# Reading a nanobody interface on PemK, one substitution at a time

The residue that stands out at this site is a glutamate, on a helix late in the target's chain. Much of its surroundings are strand residues with small or greasy side chains, so a binder meets a largely nonpolar surface with a negative charge at its edge. The target is the growth inhibitor PemK from the Parcubacteria group, and the binder is a nanobody. PemK proteins are best known as the toxin halves of bacterial toxin-antitoxin pairs.

Target, PemK: MRKAVNVPNEQDFAMWNNQKINIHSHITRNFYKVREIRWCALGVNIRYEQNGKGGTHQRPVIIFRGFSKEVCWILPLTTSIKKNPYHKLIGVVEGKVSYVILSQIRLIDTKRLNTKIGIISEDMFNEIRKAIRDLI

Starting nanobody: QVKLEESGGGLVQAGRSLRLSCAASEHSSDILAMGWFRQAPGKERESVAVINLNIPSTSYADSVKGRFTISRDNAKKTLYLQMNSLKPEDTAVYYCAALYRYSDDWSSWGQGTQVTVSS

This is the structural model for those sequences.
Amino acid sequence: MRKAVNVPNEQDFAMWNNQKINIHSHITRNFYKVREIRWCALGVNIRYEQNGKGGTHQRPVIIFRGFSKEVCWILPLTTSIKKNPYHKLIGVVEGKVSYVILSQIRLIDTKRLNTKIGIISEDMFNEIRKAIRDLI
Amino acid sequence: QVKLEESGGGLVQAGRSLRLSCAASEHSSDILAMGWFRQAPGKERESVAVINLNIPSTSYADSVKGRFTISRDNAKKTLYLQMNSLKPEDTAVYYCAALYRYSDDWSSWGQGTQVTVSS
């Protein structure tokens, strides 16, 4: 089975580069909080690294750890049904059964953060924290 | 897993309302979300409305937005679906289900309750 439809091409990279320049130069930061689920401009990345979806190259993420107004760690979400020991079910996000991808924790500049989708419960967040801790 | 039982279905005229109930046999802290689904004859089962228990949010199929409301009474362990402005295309067997934290998919399906909307 070919998987070419999910692999970014040169045009996808070029479009993302233009969007990235705009985020870098023009986007104004909004306040964020840990445990928020936010749309995030993850962009177009390399191979198995998580990409944003669609023309805006965005994907829901959980804000895992804040360091400053400018920098935080996030965990991307996926709706993939493929079994993976690093995927943890968190509920329904944007109408789809969703998992957090523990293995793809990432630093971002908070200019990448967009609309708030919701906030994960403290109990679920503590489970995620434990799961991340267990990976170290 | 809890046992879920739907009720409140029946025959109604288009434009009228019904309220469906889904009673749970017990509480479970392992449930992340509950949902209403429906299946019309010859069609696939589809999601109608979902309420998260660990993310304060609800979601609806486009075809029912503004007409249906999902809610839950935690004390009674009961999930509701208020269906207003019913249309003939809402005719289906309605099911409730739970999404558990250790599951890959919806489960604890009830046996269903028939809703028939006449012109």

Residues are numbered sequentially along each chain as shown. Everything here, structures and binding outcomes alike, was computed from predicted models; nothing was measured at the bench.

In the starting model, the binder's Arg101 formed a salt bridge with the target's Glu127. Binder Leu99 and Trp106 covered target Val97, with Leu99 also on Leu89 and Gly91 and Trp106 on Val92. Binder Leu32 lay over Leu89, Ile90, Gly91 and Met124. From CDR2, Val50 and Asn52 met Val92, Asn54 paired with Ser121 through the backbone, Ile55 sat against Ile37 and Ile120, and Pro56 rested on Ile119.

1. Step 1 was N54L, in CDR2. This substitution was predicted to weaken binding to the target by a wide margin, so the starting design stayed the best design so far. Asn54 had held target Ser121 by a backbone-to-backbone hydrogen bond. With Leu54 the model gave no placement worth trusting, so the new contacts are unknown. One plausible reason is that a greasy, branched side chain suits this spot poorly.

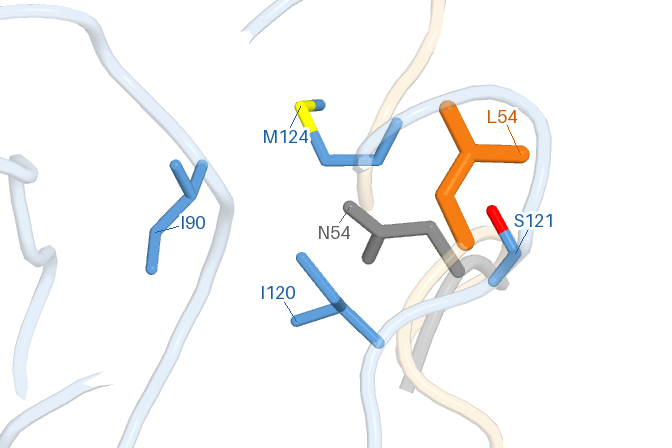
Close-up of N54L, with the old side chain in gray, the new one in orange, and target residues Ile90, Ser121 and Met124 among those in blue. Dashes in these pictures mark polar contacts in a single prediction; the discussion ignores those that don't recur across predictions.

2. Step 2 was L99F, in CDR3. The substitution seemed to hurt binding badly, by prediction, and it was not kept. Leu99 had packed against target Leu89, Gly91 and Val97. The model could not place the Phe99 variant reliably, so there is no new set of contacts to compare. The likely problem is size: a rigid aromatic ring may not fit where leucine did.

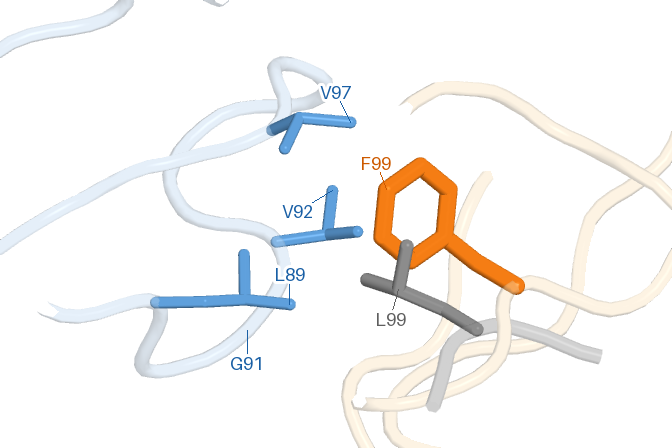
Close-up of L99F, with target residues Leu89, Gly91, Val92 and Val97.

3. Step 3 was R101I, also in CDR3. Carrying it, the binder was probably a much weaker one than the best design so far, which remained the starting design. Arg101 had made the salt bridge with target Glu127. Isoleucine has no charge and cannot replace that interaction, which probably accounts for much of the predicted loss. The variant's own pose was too uncertain to read.

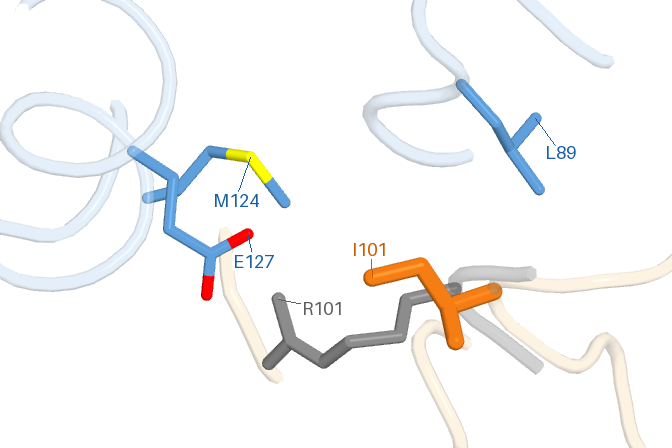
Close-up of R101I, with target residues Leu89, Met124 and Glu127.

4. Step 4 was L32F, in CDR1. The variant was predicted to engage the target far less strongly than the best design so far did, and it was dropped. Leu32 had been lying across target Leu89, Ile90, Gly91 and Met124. Phenylalanine is just as nonpolar, so greasiness alone was evidently not enough; its bulkier ring may have been hard to accommodate. No dependable pose came out for this variant either.

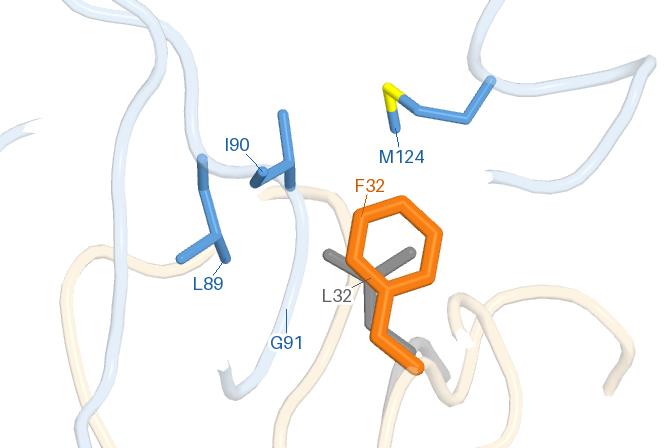
Close-up of L32F, with target residues Leu89, Ile90, Gly91 and Met124.

5. Step 5 was D104G, in CDR3. This variant is predicted to show stronger binding than the starting design, so it became the best design so far. Asp104 had only grazed target Lys83 and Tyr99; Gly104 was just as marginal, near Leu89, Val97 and Tyr99. Binder Leu32 also lost its packing on Met124. These contacts don't explain the gain. Losing a charged side chain beside mostly nonpolar neighbors might help, but that is a tentative reading.

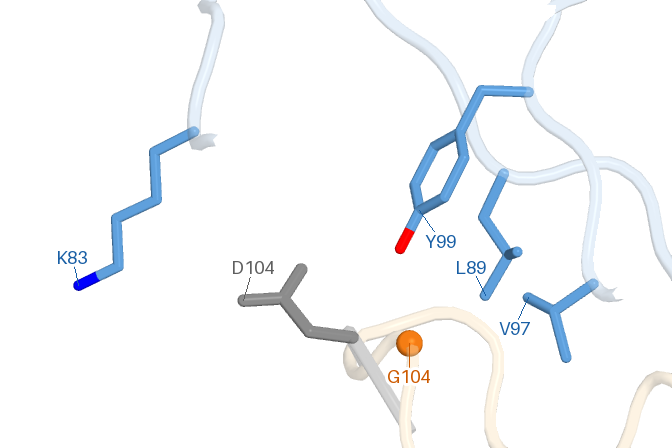
Close-up of D104G, with target residues Lys83, Leu89, Val97 and Tyr99.

6. Step 6 was I55P, in CDR2, now on top of D104G. In this variant the binder's predicted hold on the target was much weaker, and the substitution was not carried forward. Ile55 had packed on target Ile37 and Ile120, whereas Pro55 only skimmed Ile119 and Ser121. Next door, Asn54 lost its backbone pairing with Ser121 and its packing on Met124, and Pro56 came away from Ile119. Leu32 did gain Gly91 and Met124, and Arg101 packed on Glu127, but that evidently didn't compensate. Proline's stiff backbone probably disturbed this stretch of the loop.

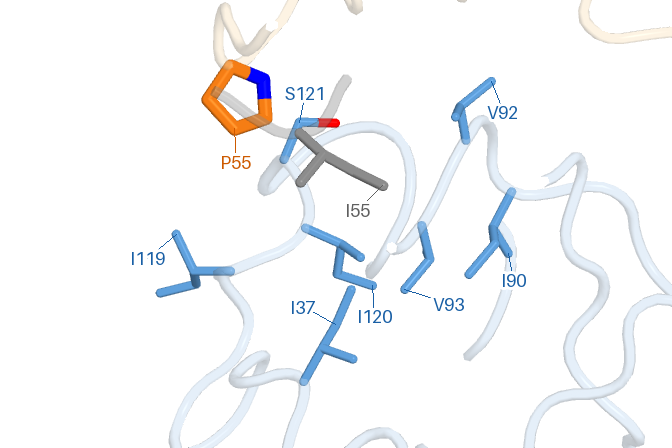
Close-up of I55P, with target residues Ile37, Ile119, Ile120 and Ser121 among those drawn.

7. Step 7 was L99M, a return to CDR3. It was predicted to weaken binding to the target severely, leaving the D104G design as the best design so far. Leu99 had covered target Leu89, Gly91 and Val97; Met99 kept Leu89 and Val97 but lost Gly91. Methionine is nonpolar too, so the spot seems to depend on shape as well as greasiness. That lost contact alone may not account for so large a drop.

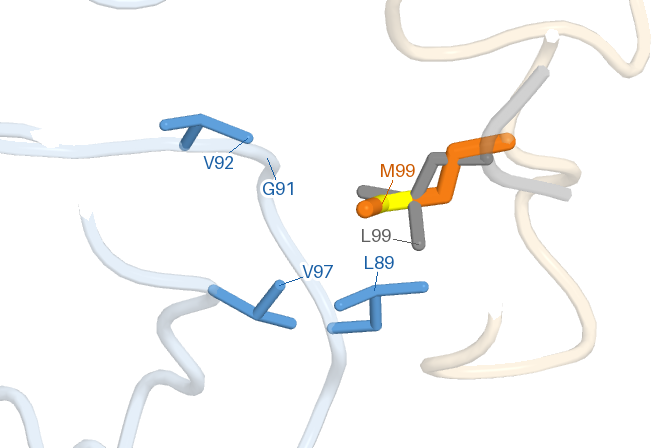
Close-up of L99M, with target residues Leu89, Gly91, Val92 and Val97.

8. Step 8 was Y100D, the next residue along. The substitution seemed not to matter for predicted binding, and the best design so far was left as it was. Tyr100 had only a marginal contact with target Leu89, and so did Asp100. Elsewhere, the backbone of Gly104 picked up a hydrogen bond to target Tyr99, and Trp106 packed on Val97, with no visible benefit overall. A side chain this peripheral probably has little say in the predicted outcome.

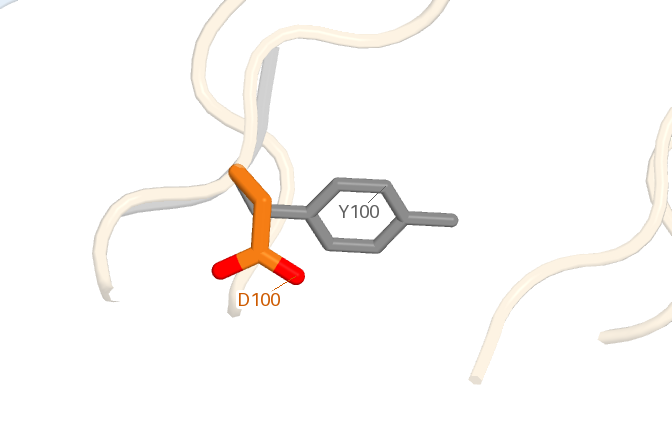
Close-up of Y100D, where no target residue is close enough to be drawn.

9. Step 9 was N54Y, back at the CDR2 position where leucine had been tried. Carrying it, the binder was probably a stronger one than the best design so far, and N54Y was kept alongside D104G. The backbone hydrogen bonds to target Ser121 survived, as did the packing on Met124, and Tyr54 added contact with Asp123. A broad aromatic ring with a polar hydroxyl plausibly suits this mixed patch better than asparagine does.

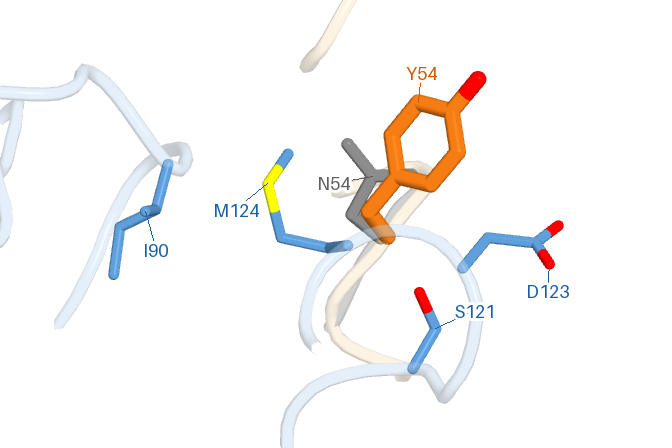
Close-up of N54Y, with target residues Ile90, Ser121, Asp123 and Met124.

10. Step 10 was P56D, in CDR2. The variant was predicted to engage the target far more strongly than the best design so far did, so it took over that role, carrying D104G, N54Y and P56D. Pro56 had merely packed on target Ile119. Asp56 kept that packing and added hydrogen bonds to Ile119's backbone, from its own backbone and from its side chain. Tyr54 gave up one backbone hydrogen bond to Ser121 but kept the backbone pairing there. Proline's side chain cannot hydrogen-bond and aspartate's can, which likely contributed.

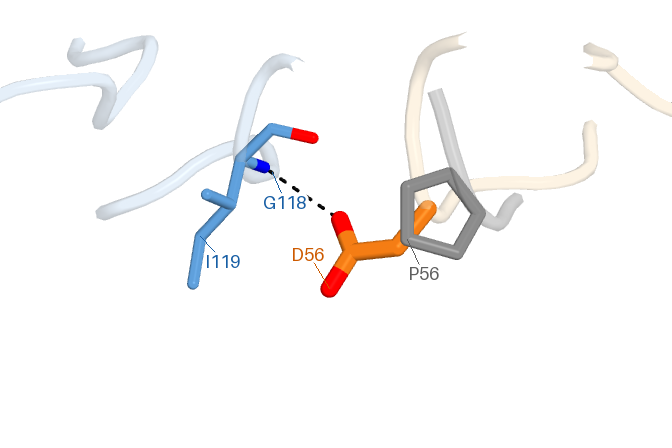
Close-up of P56D, with target residues Gly118 and Ile119.

11. Step 11 was R101T, in CDR3. This variant is predicted to show far weaker binding than the best design so far, and it was rejected. Arg101 had its salt bridge with target Glu127, though it also sat close to the like-charged Lys88. Thr101 escaped that repulsion but only brushed Leu89. Threonine is polar but uncharged, so the lost salt bridge probably outweighed any relief.

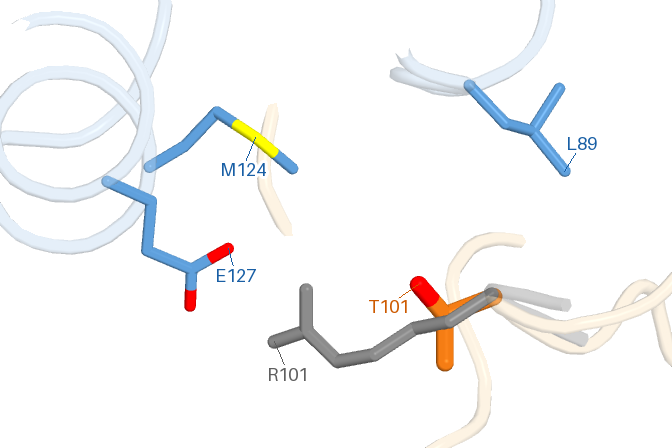
Close-up of R101T, with target residues Leu89, Met124 and Glu127.

12. Step 12 was D56S, in CDR2. In this variant the binder's predicted hold on the target was essentially unchanged, so Asp56 stayed. Ser56 kept the hydrogen bonds to the backbone of target Ile119, from backbone and side chain alike, and lost only the packing on that residue. A small polar side chain seems to do the job here, and the negative charge looks dispensable.

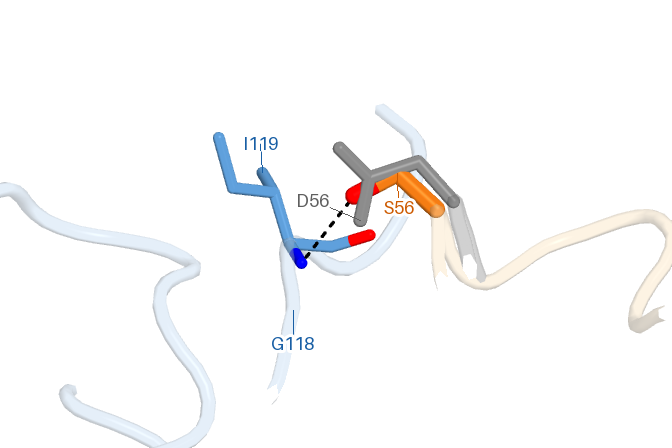
Close-up of D56S, with target residues Gly118 and Ile119.

13. Step 13 was S59Y, near the end of CDR2. It was predicted to leave binding to the target about where it was, and it was not adopted. Ser59 had barely reached target Val92 and Gly95, while Tyr59 packed properly on Glu94 and Gly95. At the same time, Asp56 lost the side-chain hydrogen bond to Ile119's backbone. The gain and the loss may simply have offset each other.

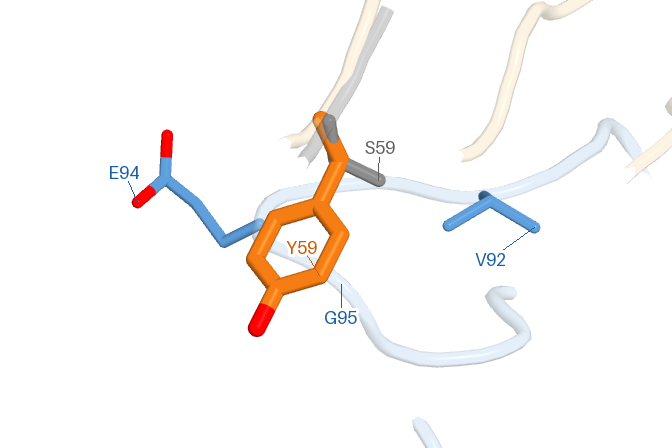
Close-up of S59Y, with target residues Val92, Glu94 and Gly95.

14. Step 14 was R101N, in CDR3. The substitution seemed to hurt predicted binding, clearly though less drastically than threonine had, and Arg101 was retained. The salt bridge with target Glu127 was gone, along with the nearby like charge of Lys88, and Asn101 made only a faint contact with Leu89. Leu32 gained some packing on Gly91. Asparagine is polar but carries no charge, so it probably can't stand in for arginine opposite a glutamate.

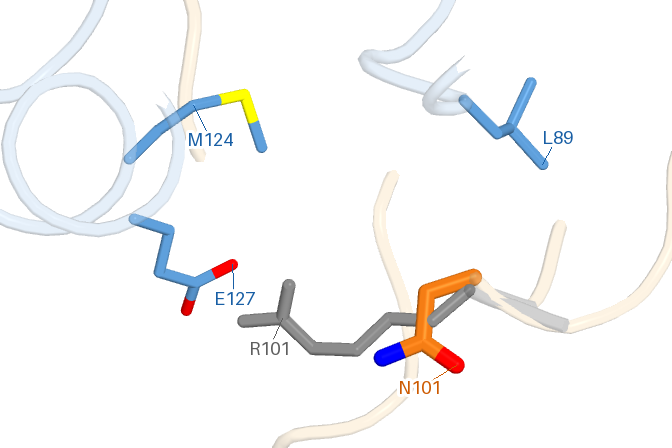
Close-up of R101N, with target residues Leu89, Met124 and Glu127.

15. Step 15 was L99Y, in CDR3. Carrying it, the binder was probably a far weaker one than the best design so far, which did not change. Leu99 had been packing on target Gly91 and Val97; the binder's new Tyr99 packed on Leu89 and Val97 instead. Nearby, Leu32 lost Ile90 and Trp106 lost Val92. The larger aromatic side chain likely upset the fit around it.

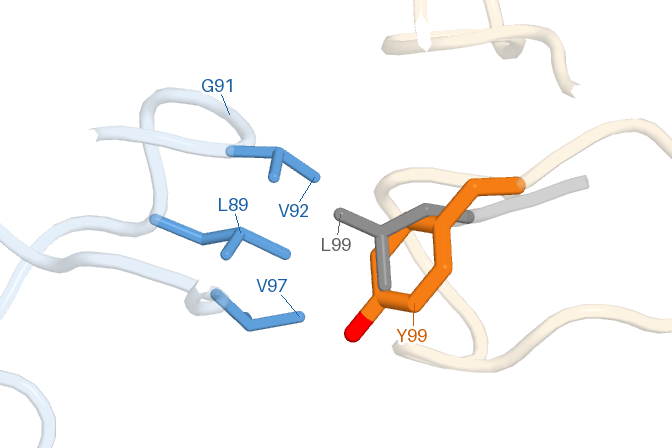
Close-up of L99Y, with target residues Leu89, Gly91, Val92 and Val97.

16. Step 16 was N52Y, in CDR2. The variant was predicted to engage the target far less strongly than the best design so far did, and it was discarded. Asn52 had packed on target Val92, and its side chain had hydrogen-bonded to that residue's backbone. With Tyr52 the modelled placement was not reliable enough to say what replaced those contacts. Tyrosine is much bulkier, and probably too big for this position.

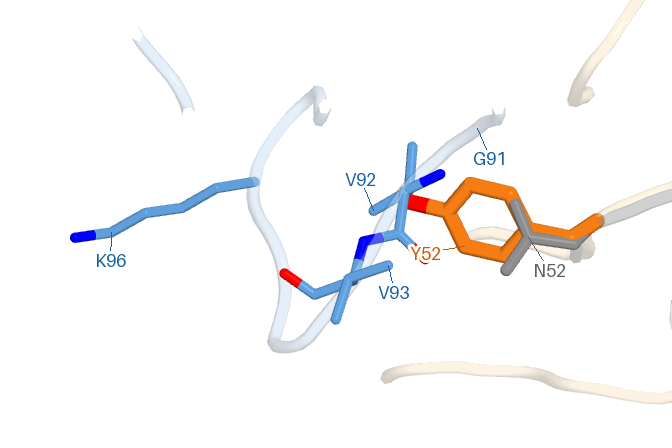
Close-up of N52Y, the variant laid onto the earlier design's pose, with target residues Gly91, Val92, Val93 and Lys96.

17. Step 17 was Y100F, in CDR3. This variant is predicted to show binding on par with the best design so far, and Tyr100 stayed. Both side chains made only a slight contact with target Leu89. The swap removes just the hydroxyl, which seems to do nothing important for the predicted interface.

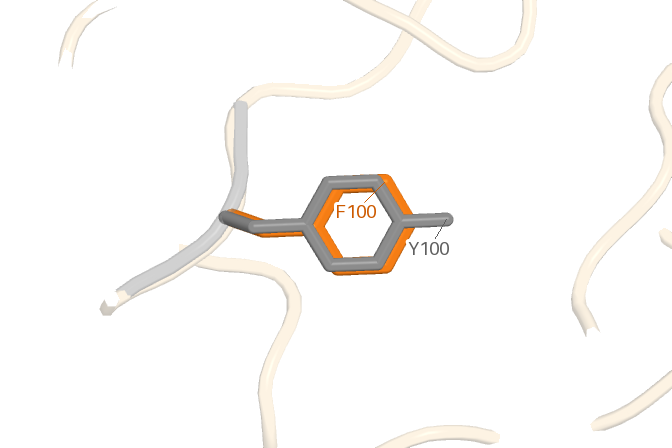
Close-up of Y100F, where no target residue is close enough to be drawn.

18. Step 18 was Y54I, in CDR2. In this variant the binder's predicted hold on the target was far weaker, so Tyr54 stayed. Ile54 kept the backbone pairing with target Ser121 and the packing on Met124, and even added Ile120. But Asp56 lost its hydrogen bonds with Ile119, and Ile55 exchanged Ile90 for Gly118. New packing by Leu32 on Gly91 and Ala33 on Val92 didn't rescue it. Isoleucine's different shape probably shifted the neighboring loop residues.

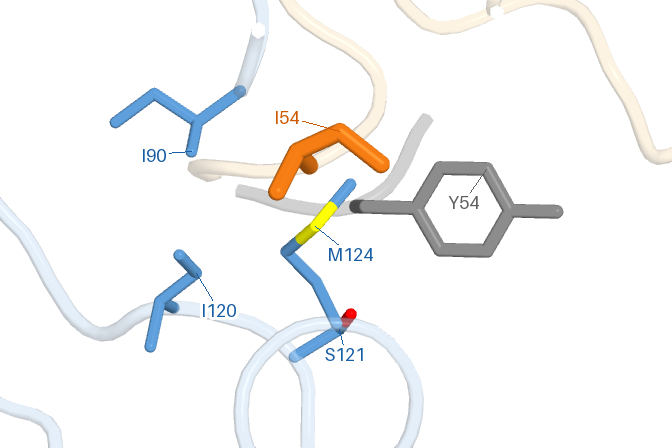
Close-up of Y54I, with target residues Ile90, Ile120, Ser121 and Met124.

The overall best was therefore the design from step 10, carrying D104G, N54Y and P56D. It was predicted to bind far better than the starting nanobody, with a confidently modelled interface.

Best design overall: QVKLEESGGGLVQAGRSLRLSCAASEHSSDILAMGWFRQAPGKERESVAVINLYIDSTSYADSVKGRFTISRDNAKKTLYLQMNSLKPEDTAVYYCAALYRYSGDWSSWGQGTQVTVSS

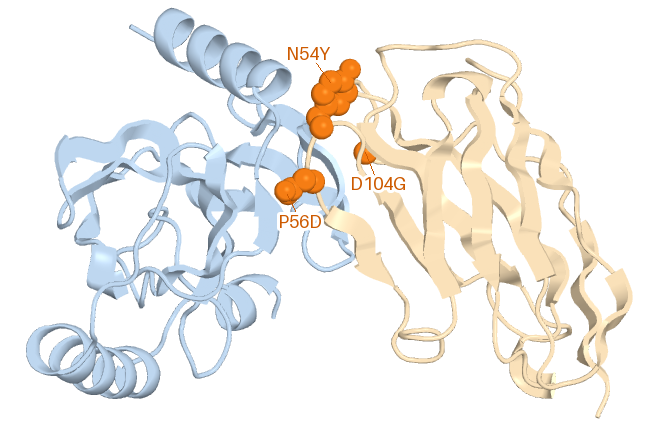
The whole final complex, with the target in pale blue, the binder in pale orange, and the side chains that differ from the start as orange spheres.

So what does this target want from a binder? The predictions favor a positive charge opposite target Glu127: arginine at binder position 101 outperformed isoleucine, threonine and asparagine, even with Lys88 close by. Lysine wasn't tried, so it remains an open option.

Over the nonpolar strand surface around Leu89, Gly91 and Val97, they favor leucine at position 99. Phenylalanine, methionine and tyrosine all did far worse, so don't assume that any greasy residue will do. Leucine at 32 also beat phenylalanine. At 52, keep the compact asparagine that reaches the backbone of Val92; tyrosine was strongly disfavored.

Along target residues 119 to 121, the predictions favor a small polar side chain at 56 that can hydrogen-bond to Ile119's backbone. Aspartate and serine looked equivalent there, and aspartate was far better than proline. Tyrosine is the best choice seen at 54, near Ser121 and Met124, while leucine and isoleucine were poor. Keep isoleucine at 55 and avoid proline there.

Glycine at 104 is favored over aspartate, though the contacts don't show why. Positions 100 and 59 tolerated the changes tried, so they look like poor places to seek a predicted gain but reasonable ones to adjust for other reasons. Val50 and Trp106 also touch the target in the model, but neither was varied, so their importance remains untested.